Nanobody variants against a DinB family protein

The target was a DinB family protein from Bacteroidota.

Target sequence: MKTYCKQNLEEIKNLVAQLSNEQYTYASKLLSEATIGQHVRHILEFYQSVFNGLDSKIVNYDHRKRNLSIETDKDFAIQIMDSINTRLALEIADEPLVLEGNFCAEEGNQIQIKTTLFRELAYCLEHSIHHQALIKVGLLELNCASIIDETFGLAPATIRYKKECAQ

Starting nanobody, numbered sequentially: EVQLVESGGGLVQPGGSLRLSCAASGRTSSVQDYGWFRQAPGKGRELVASIQTDDDDTYYPDSVEGRFTISRDNAKRMVYLQMNSLRAEDTAVYYCAALAEISPNDDTIYWGQGTQVTVSS

The predicted pose of the binder on its target:
Amino acid sequence: MKTYCKQNLEEIKNLVAQLSNEQYTYASKLLSEATIGQHVRHILEFYQSVFNGLDSKIVNYDHRKRNLSIETDKDFAIQIMDSINTRLALEIADEPLVLEGNFCAEEGNQIQIKTTLFRELAYCLEHSIHHQALIKVGLLELNCASIIDETFGLAPATIRYKKECAQ
Amino acid sequence: EVQLVESGGGLVQPGGSLRLSCAASGRTSSVQDYGWFRQAPGKGRELVASIQTDDDDTYYPDSVEGRFTISRDNAKRMVYLQMNSLRAEDTAVYYCAALAEISPNDDTIYWGQGTQVTVSS
């Protein structure tokens, strides 16, 4: 699980390294004025929420810490990606955690769900893939989709299917 | 909503110092991060300092680290940027910004109108 998260984050890092800060913060009309930086921030803050929850054994994505610099400074975003990859490289075993959140539109409906560290990392990976698909839309609007390959933002099963059907 | 009003810009000689102020009003309890940005003519807007409201953790890009200091006074709803050892390349319009939570999955950045800083040799 950790290896797949690291590979995915490395793909995002390679993209961000190729963008100017103006491109990183460009308000995309196709994304309702969202920026590539905002999508990158959402990806990274989910990973941070998991790691910040390890001491308490509680993960709550509704209480994630927001950081202006991640979405507005591409070099800082790269530093945060490197920090997350360093944590993922550690020899840590899977462990029980509690996922806390409100999945209802009404307040006061907090629930607790049994989960594990690797299960939440799998969620972070799937969440990342969804945001990568949105980042691709922003890149198309900027006319820089050539800096990513065709598999960017695709689930692994979809990539395997495309390889089998190519040629 | 959050309103931001900058002040303290002006003309200064190279090597000099200047202190910018940003007065925040409105729903400032929703703000999770304050920042200062600058925009030189013909360039994009660039972050120069940020401070998180929960623990006062700060960040500076390499271009200003060691010269600029962000701080805030929560009781007065003020954010400050102390700029020392100013250089000609620091000449820009400086903007105060606030990242505010609207909901657990939604947020926005509020911007001030900007204040001009000119470093002339």

All structures were modelled, and whether a substitution helped, hurt or preserved binding was computed rather than measured.

Owing to D33N/Y34H/D54G/D107M, the predicted complex weakened greatly relative to the starting design, which remained the baseline. The binder's Asp54 (CDR2) had formed a salt bridge with target Lys65, and its Asp107 (CDR3) with target Arg41 and Arg66. In CDR1, Asp33 had hydrogen-bonded to the backbone of target Leu68, which Tyr34 only grazed. The variant had no reliable pose, but removing acids from a basic surface was a plausible cause.

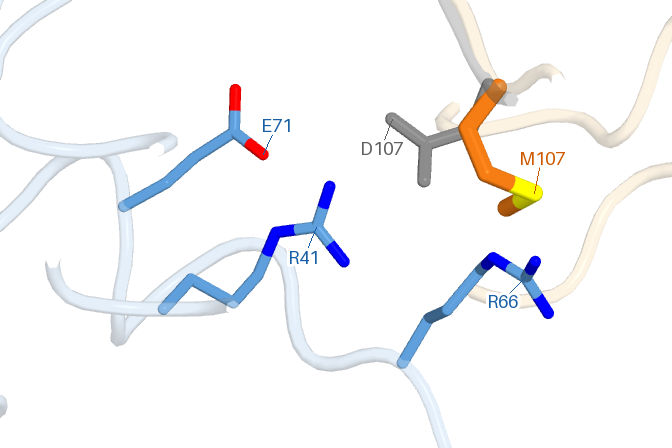
D107M laid onto the baseline pose near target Arg41, Arg66 and Glu71, with the old side chain gray, the new one orange and target residues blue. In every panel, a dashed line is a polar contact in that particular model; the text follows the consensus of the predictions, so the two can differ.

As far as predicted binding went, Q32W was beneficial, and it became the baseline. Like the glutamine, the tryptophan in CDR1 lay against target Arg66, and its broad ring may have suited the flat, charged end of arginine better. The gain came even though the binder's Glu101 and Ser103 lost their contacts with that arginine.

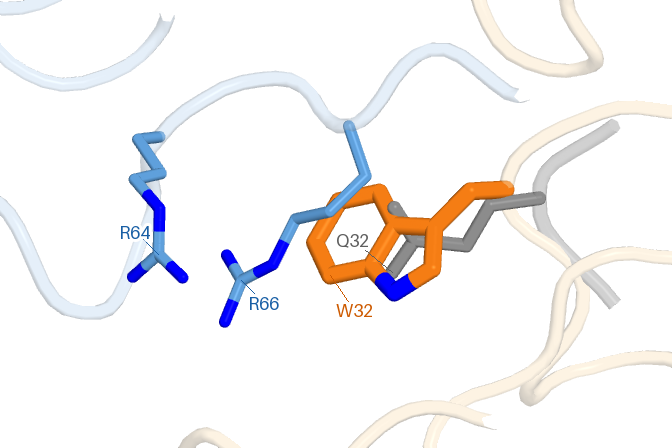
Q32W with target Arg64 and Arg66.

Between the baseline and the D57Q/I109E variant, the better predicted binder was the baseline, by far. Ile109 in CDR3 had rested against target Leu68 and Glu71. Glutamate kept the leucine contact and hydrogen-bonded to target Gln38, but put a negative charge beside Glu71, a likely source of repulsion. CDR2 position 57 went from no lasting contact to brushing target Lys65.

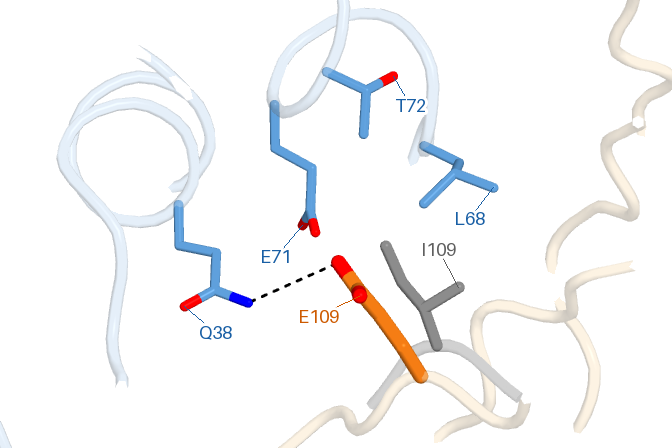
I109E with target Gln38, Leu68, Glu71 and Thr72.

With S50R/D54Y/L99R/I109V, the binder was predicted to bind much less readily, and the variant was dropped. It adopted a different pose. In CDR2, Arg50 lay against target Leu68 where serine had hydrogen-bonded to Ser69, and Tyr54 traded the salt bridge with target Lys65 for packing along His63 to Lys65. In CDR3, Leu99 had covered target Arg66 to Leu68, whereas arginine paired with Glu71 but sat near the like-charged Arg41. Val109 made no stable contact.

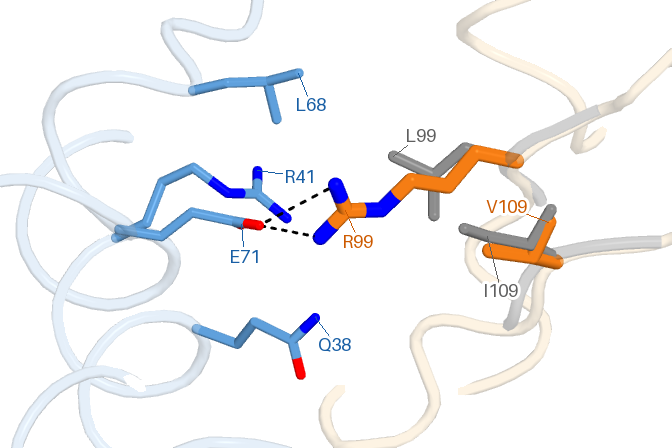
L99R/I109V with target Gln38, Arg41, Leu68 and Glu71, the old binder laid onto the new pose.

W32F/D54N/D57Y/I109T weakened the modelled complex sharply and was not kept. It shrank the ring against target Arg66, neutralized an acid paired with target Lys65, and put a polar side chain by target Leu68; position 57 had no regular contact to lose. Without a dependable pose, these effects could not be separated.

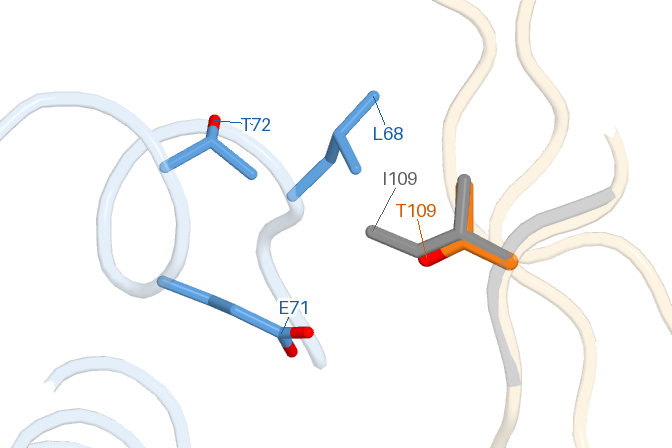
I109T laid onto the baseline pose near target Leu68, Glu71 and Thr72.

For predicted binding, Y59V was strongly detrimental, so the baseline stood. Tyr59 in CDR2 had lain against target Ser69, Asp73 and Phe76 and hydrogen-bonded to Asp73. Valine still touched Ser69 and Phe76 but lost Asp73 altogether, suggesting that the site needed tyrosine's reach and hydroxyl group.

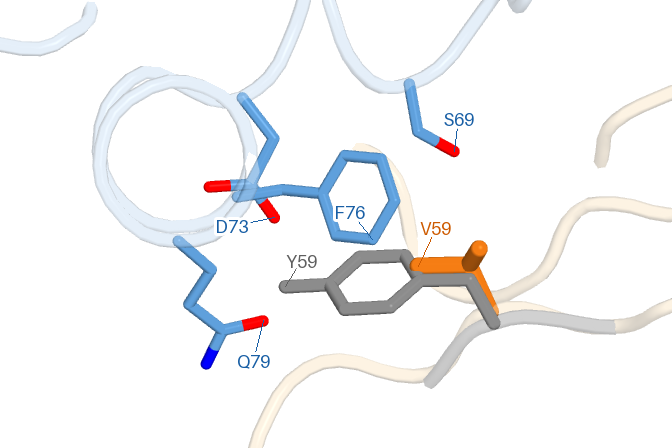
Y59V with target Ser69, Asp73, Phe76 and Gln79.

Of the baseline and the D33N/Q52E variant, the baseline was expected to bind far better. The binder's Asp33 and Gln52 (CDR2) had hydrogen-bonded to the target backbone at Leu68 and Arg66, respectively. The variant could not be placed with confidence. Swapping acid and amide preserves size but changes charge and hydrogen-bond donors, which may have upset this backbone pairing.

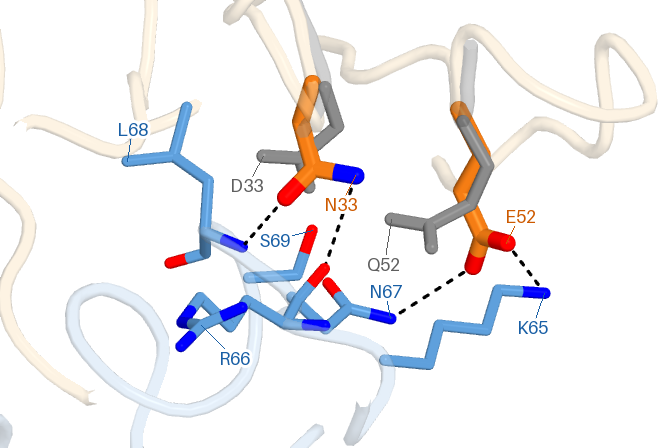
D33N/Q52E with target Lys65 through Ser69.

Carrying N105R, the binder was predicted to bind about as before, and the baseline was unchanged. Asn105 in CDR3 had hydrogen-bonded to target Asp62 and Arg64. Arginine instead lay against Asp62 and formed a salt bridge with it, apparently an even trade. Elsewhere, the binder's Gly44 lost a hydrogen bond to target Glu22, and its Gln52 left target Lys65.

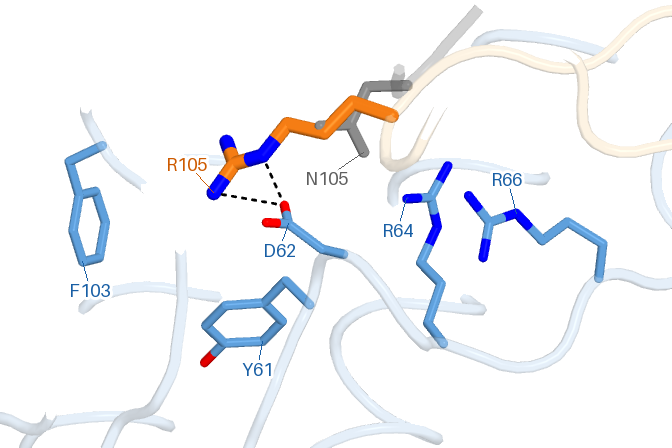
N105R with target Tyr61, Asp62, Arg64, Arg66 and Phe103.

S29D/D33T/D56G/N105R strengthened the predicted complex and became the baseline. Thr33 preserved the packing and backbone hydrogen bond at target Leu68, and Arg105 lay against target Asp62. The binder's Glu101 also regained its salt bridge with target Arg66. Positions 29 (CDR1) and 56 (CDR2) had no sustained target contact before or after. N105R alone had been neutral, so the gain probably involved the other substitutions, though the contacts did not reveal which.

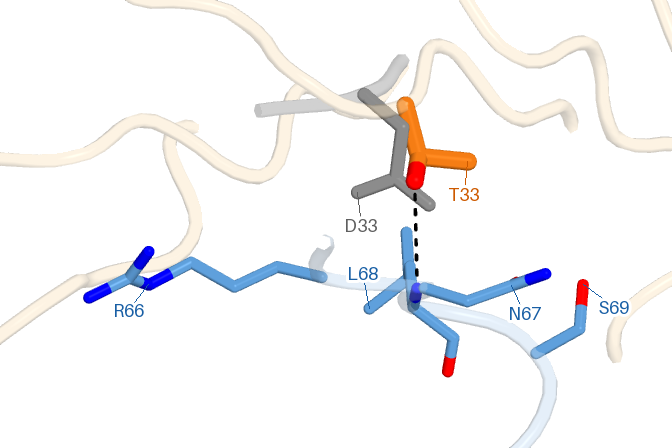
D33T with target Arg66 through Ser69.

In terms of computed binding, D29S/W32E/D57T/P104S was highly detrimental and was discarded. The binder's Trp32 had by then covered target Lys65 and Arg66. Pro104 in CDR3 had rested on target Asp62 while its backbone hydrogen-bonded to Arg66. No trustworthy pose emerged. Losing the aromatic surface or proline's rigidity seemed likelier causes than the substitutions at 29 and 57, which had lacked stable contacts.

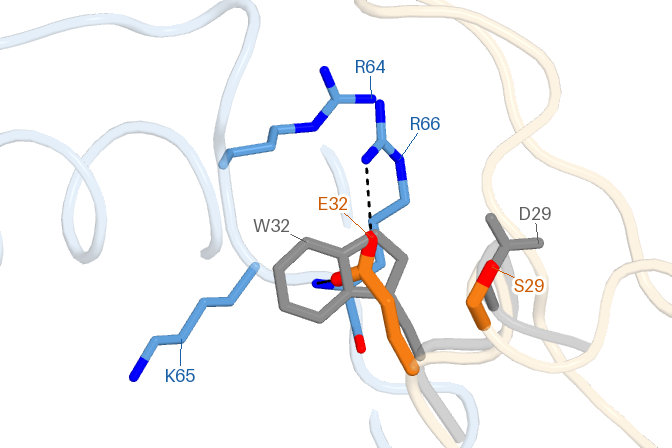
W32E/D29S with target Arg64, Lys65 and Arg66.

Comparing the baseline with T33W/S50T/D55N/P104A, the predictions heavily favored the baseline, and the variant's pose was unresolved. The binder's Thr33 and Ser50 had hydrogen-bonded to target Leu68 and Ser69, where larger side chains may not have fitted. Alanine also removed the proline ring beside target Asp62, while Asp55 in CDR2 had been only skimming target Lys65.

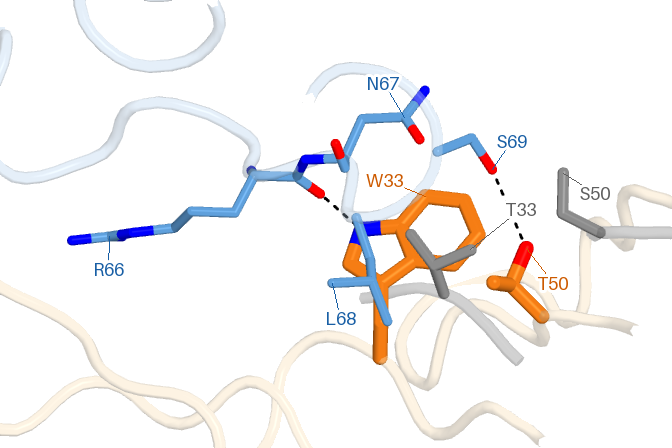
T33W/S50T with target Arg66 through Ser69.

With Y59W, the binder was expected to engage the target far less readily, and tyrosine was retained. No convincing pose was found. Tryptophan is aromatic, but it is bulkier and lacks the hydroxyl that had reached target Asp73. Together with Y59V, this suggested that hydrophobic contact with target Phe76 was not enough.

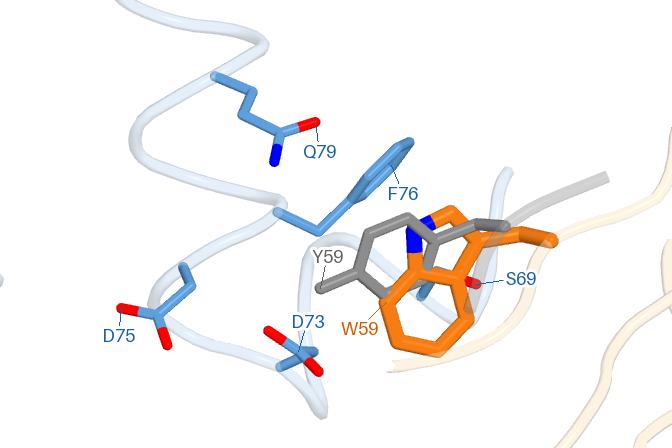
Y59W with target Ser69, Asp73, Asp75, Phe76 and Gln79.

Because of T33I/L99N, the modelled complex became much weaker, leaving the baseline in place. Isoleucine removed the hydroxyl from a binder residue that had hydrogen-bonded to the backbone of target Leu68. Asparagine made position 99 polar where leucine had covered target Arg66 to Leu68. Either could have mattered, and the pose was too uncertain to tell.

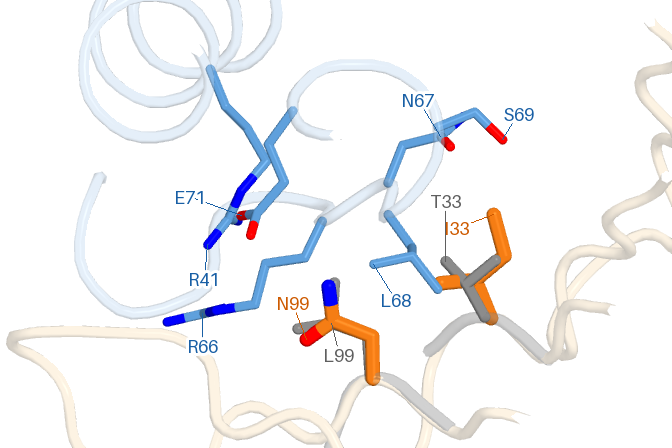
L99N/T33I laid onto the baseline pose near target Arg41, Arg66 through Ser69, and Glu71.

Where predicted binding was concerned, D55E/I109V was beneficial, and it became the baseline. The binder's longer Glu55 formed a salt bridge with target Lys65, which aspartate had scarcely reached, while Val109 kept the nonpolar contact with target Leu68. The salt bridge was the more evident explanation, although neither substitution was tested alone.

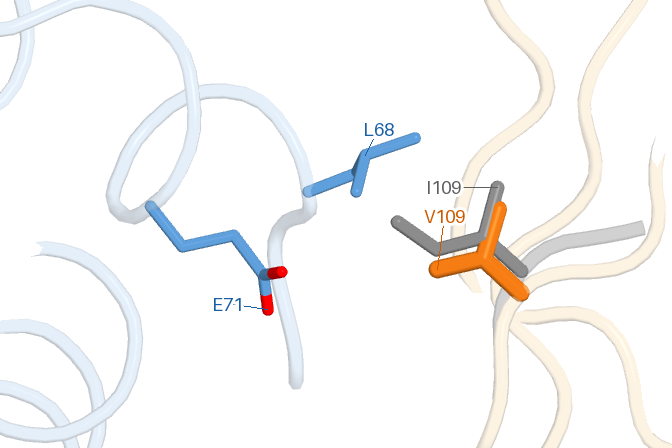
I109V with target Leu68 and Glu71.

Of the baseline and the T33D/S50N/E55L/Y59R variant, the baseline was much the better predicted binder and was kept. The binder's Asp33 held target Leu68 as threonine had, and Asn50 hydrogen-bonded to target Asn67 as well as Ser69. Arg59 still touched target Phe76 and replaced the hydrogen bond to Asp73 with a salt bridge. However, Leu55 gave up target Lys65, Glu101 lost its salt bridge with target Arg66, and Val109 left target Leu68. These losses may have outweighed the new contacts.

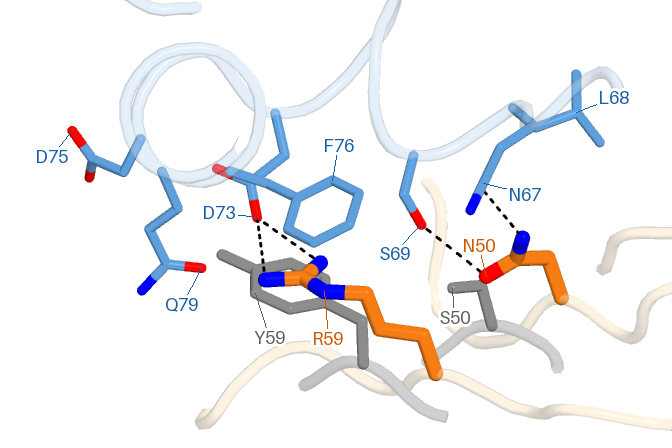
Y59R/S50N with target Asn67 through Ser69, Asp73, Asp75, Phe76 and Gln79.

The best design overall carried S29D/Q32W/D33T/D55E/D56G/N105R/I109V. It was predicted to bind far better than the starting nanobody, with a confidently modelled interface.

Final sequence: EVQLVESGGGLVQPGGSLRLSCAASGRTDSVWTYGWFRQAPGKGRELVASIQTDEGDTYYPDSVEGRFTISRDNAKRMVYLQMNSLRAEDTAVYYCAALAEISPRDDTVYWGQGTQVTVSS

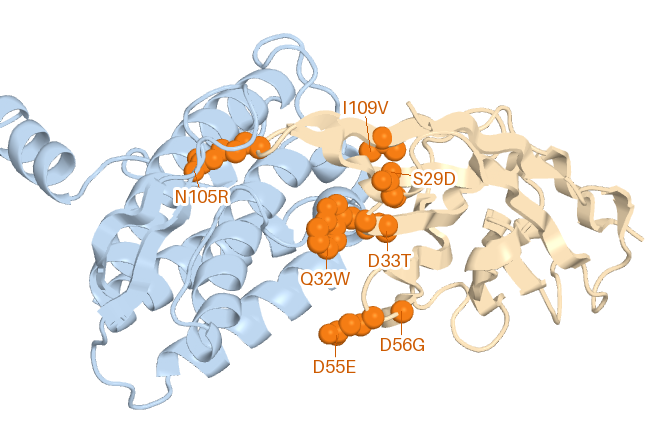
The whole final complex, with the target pale blue, the binder pale orange and side chains that differ from the start as orange spheres.

The predictions favored a binder that gripped the target's Asp62 to Asn67 loop and the helical residues after it. The target's basic residues were met by acids: binder Asp54 and Glu55 at Lys65, Glu101 at Arg66, and Asp107 at Arg41 and Arg66. Trp32 added a broad ring over Lys65 and Arg66. Around target Leu68, the favored binder had nonpolar Phe37, Leu99 and Val109. Its Thr33 and Gln52 hydrogen-bonded to the target backbone, Ser50 to target Ser69, and Pro104, through its own backbone, to target Arg66. Tyr59 spanned target Asp73 and Phe76, while position 105 tolerated asparagine or arginine.

The clearest thing to avoid was replacing Tyr59, since valine and tryptophan each brought a large predicted loss on their own. On the weaker evidence of combined substitutions, the predictions also disfavored removing the acids facing target Lys65 and Arg66, adding bulk at binder positions 33 or 50, placing polar or charged residues at 99 or 109, and giving up Pro104.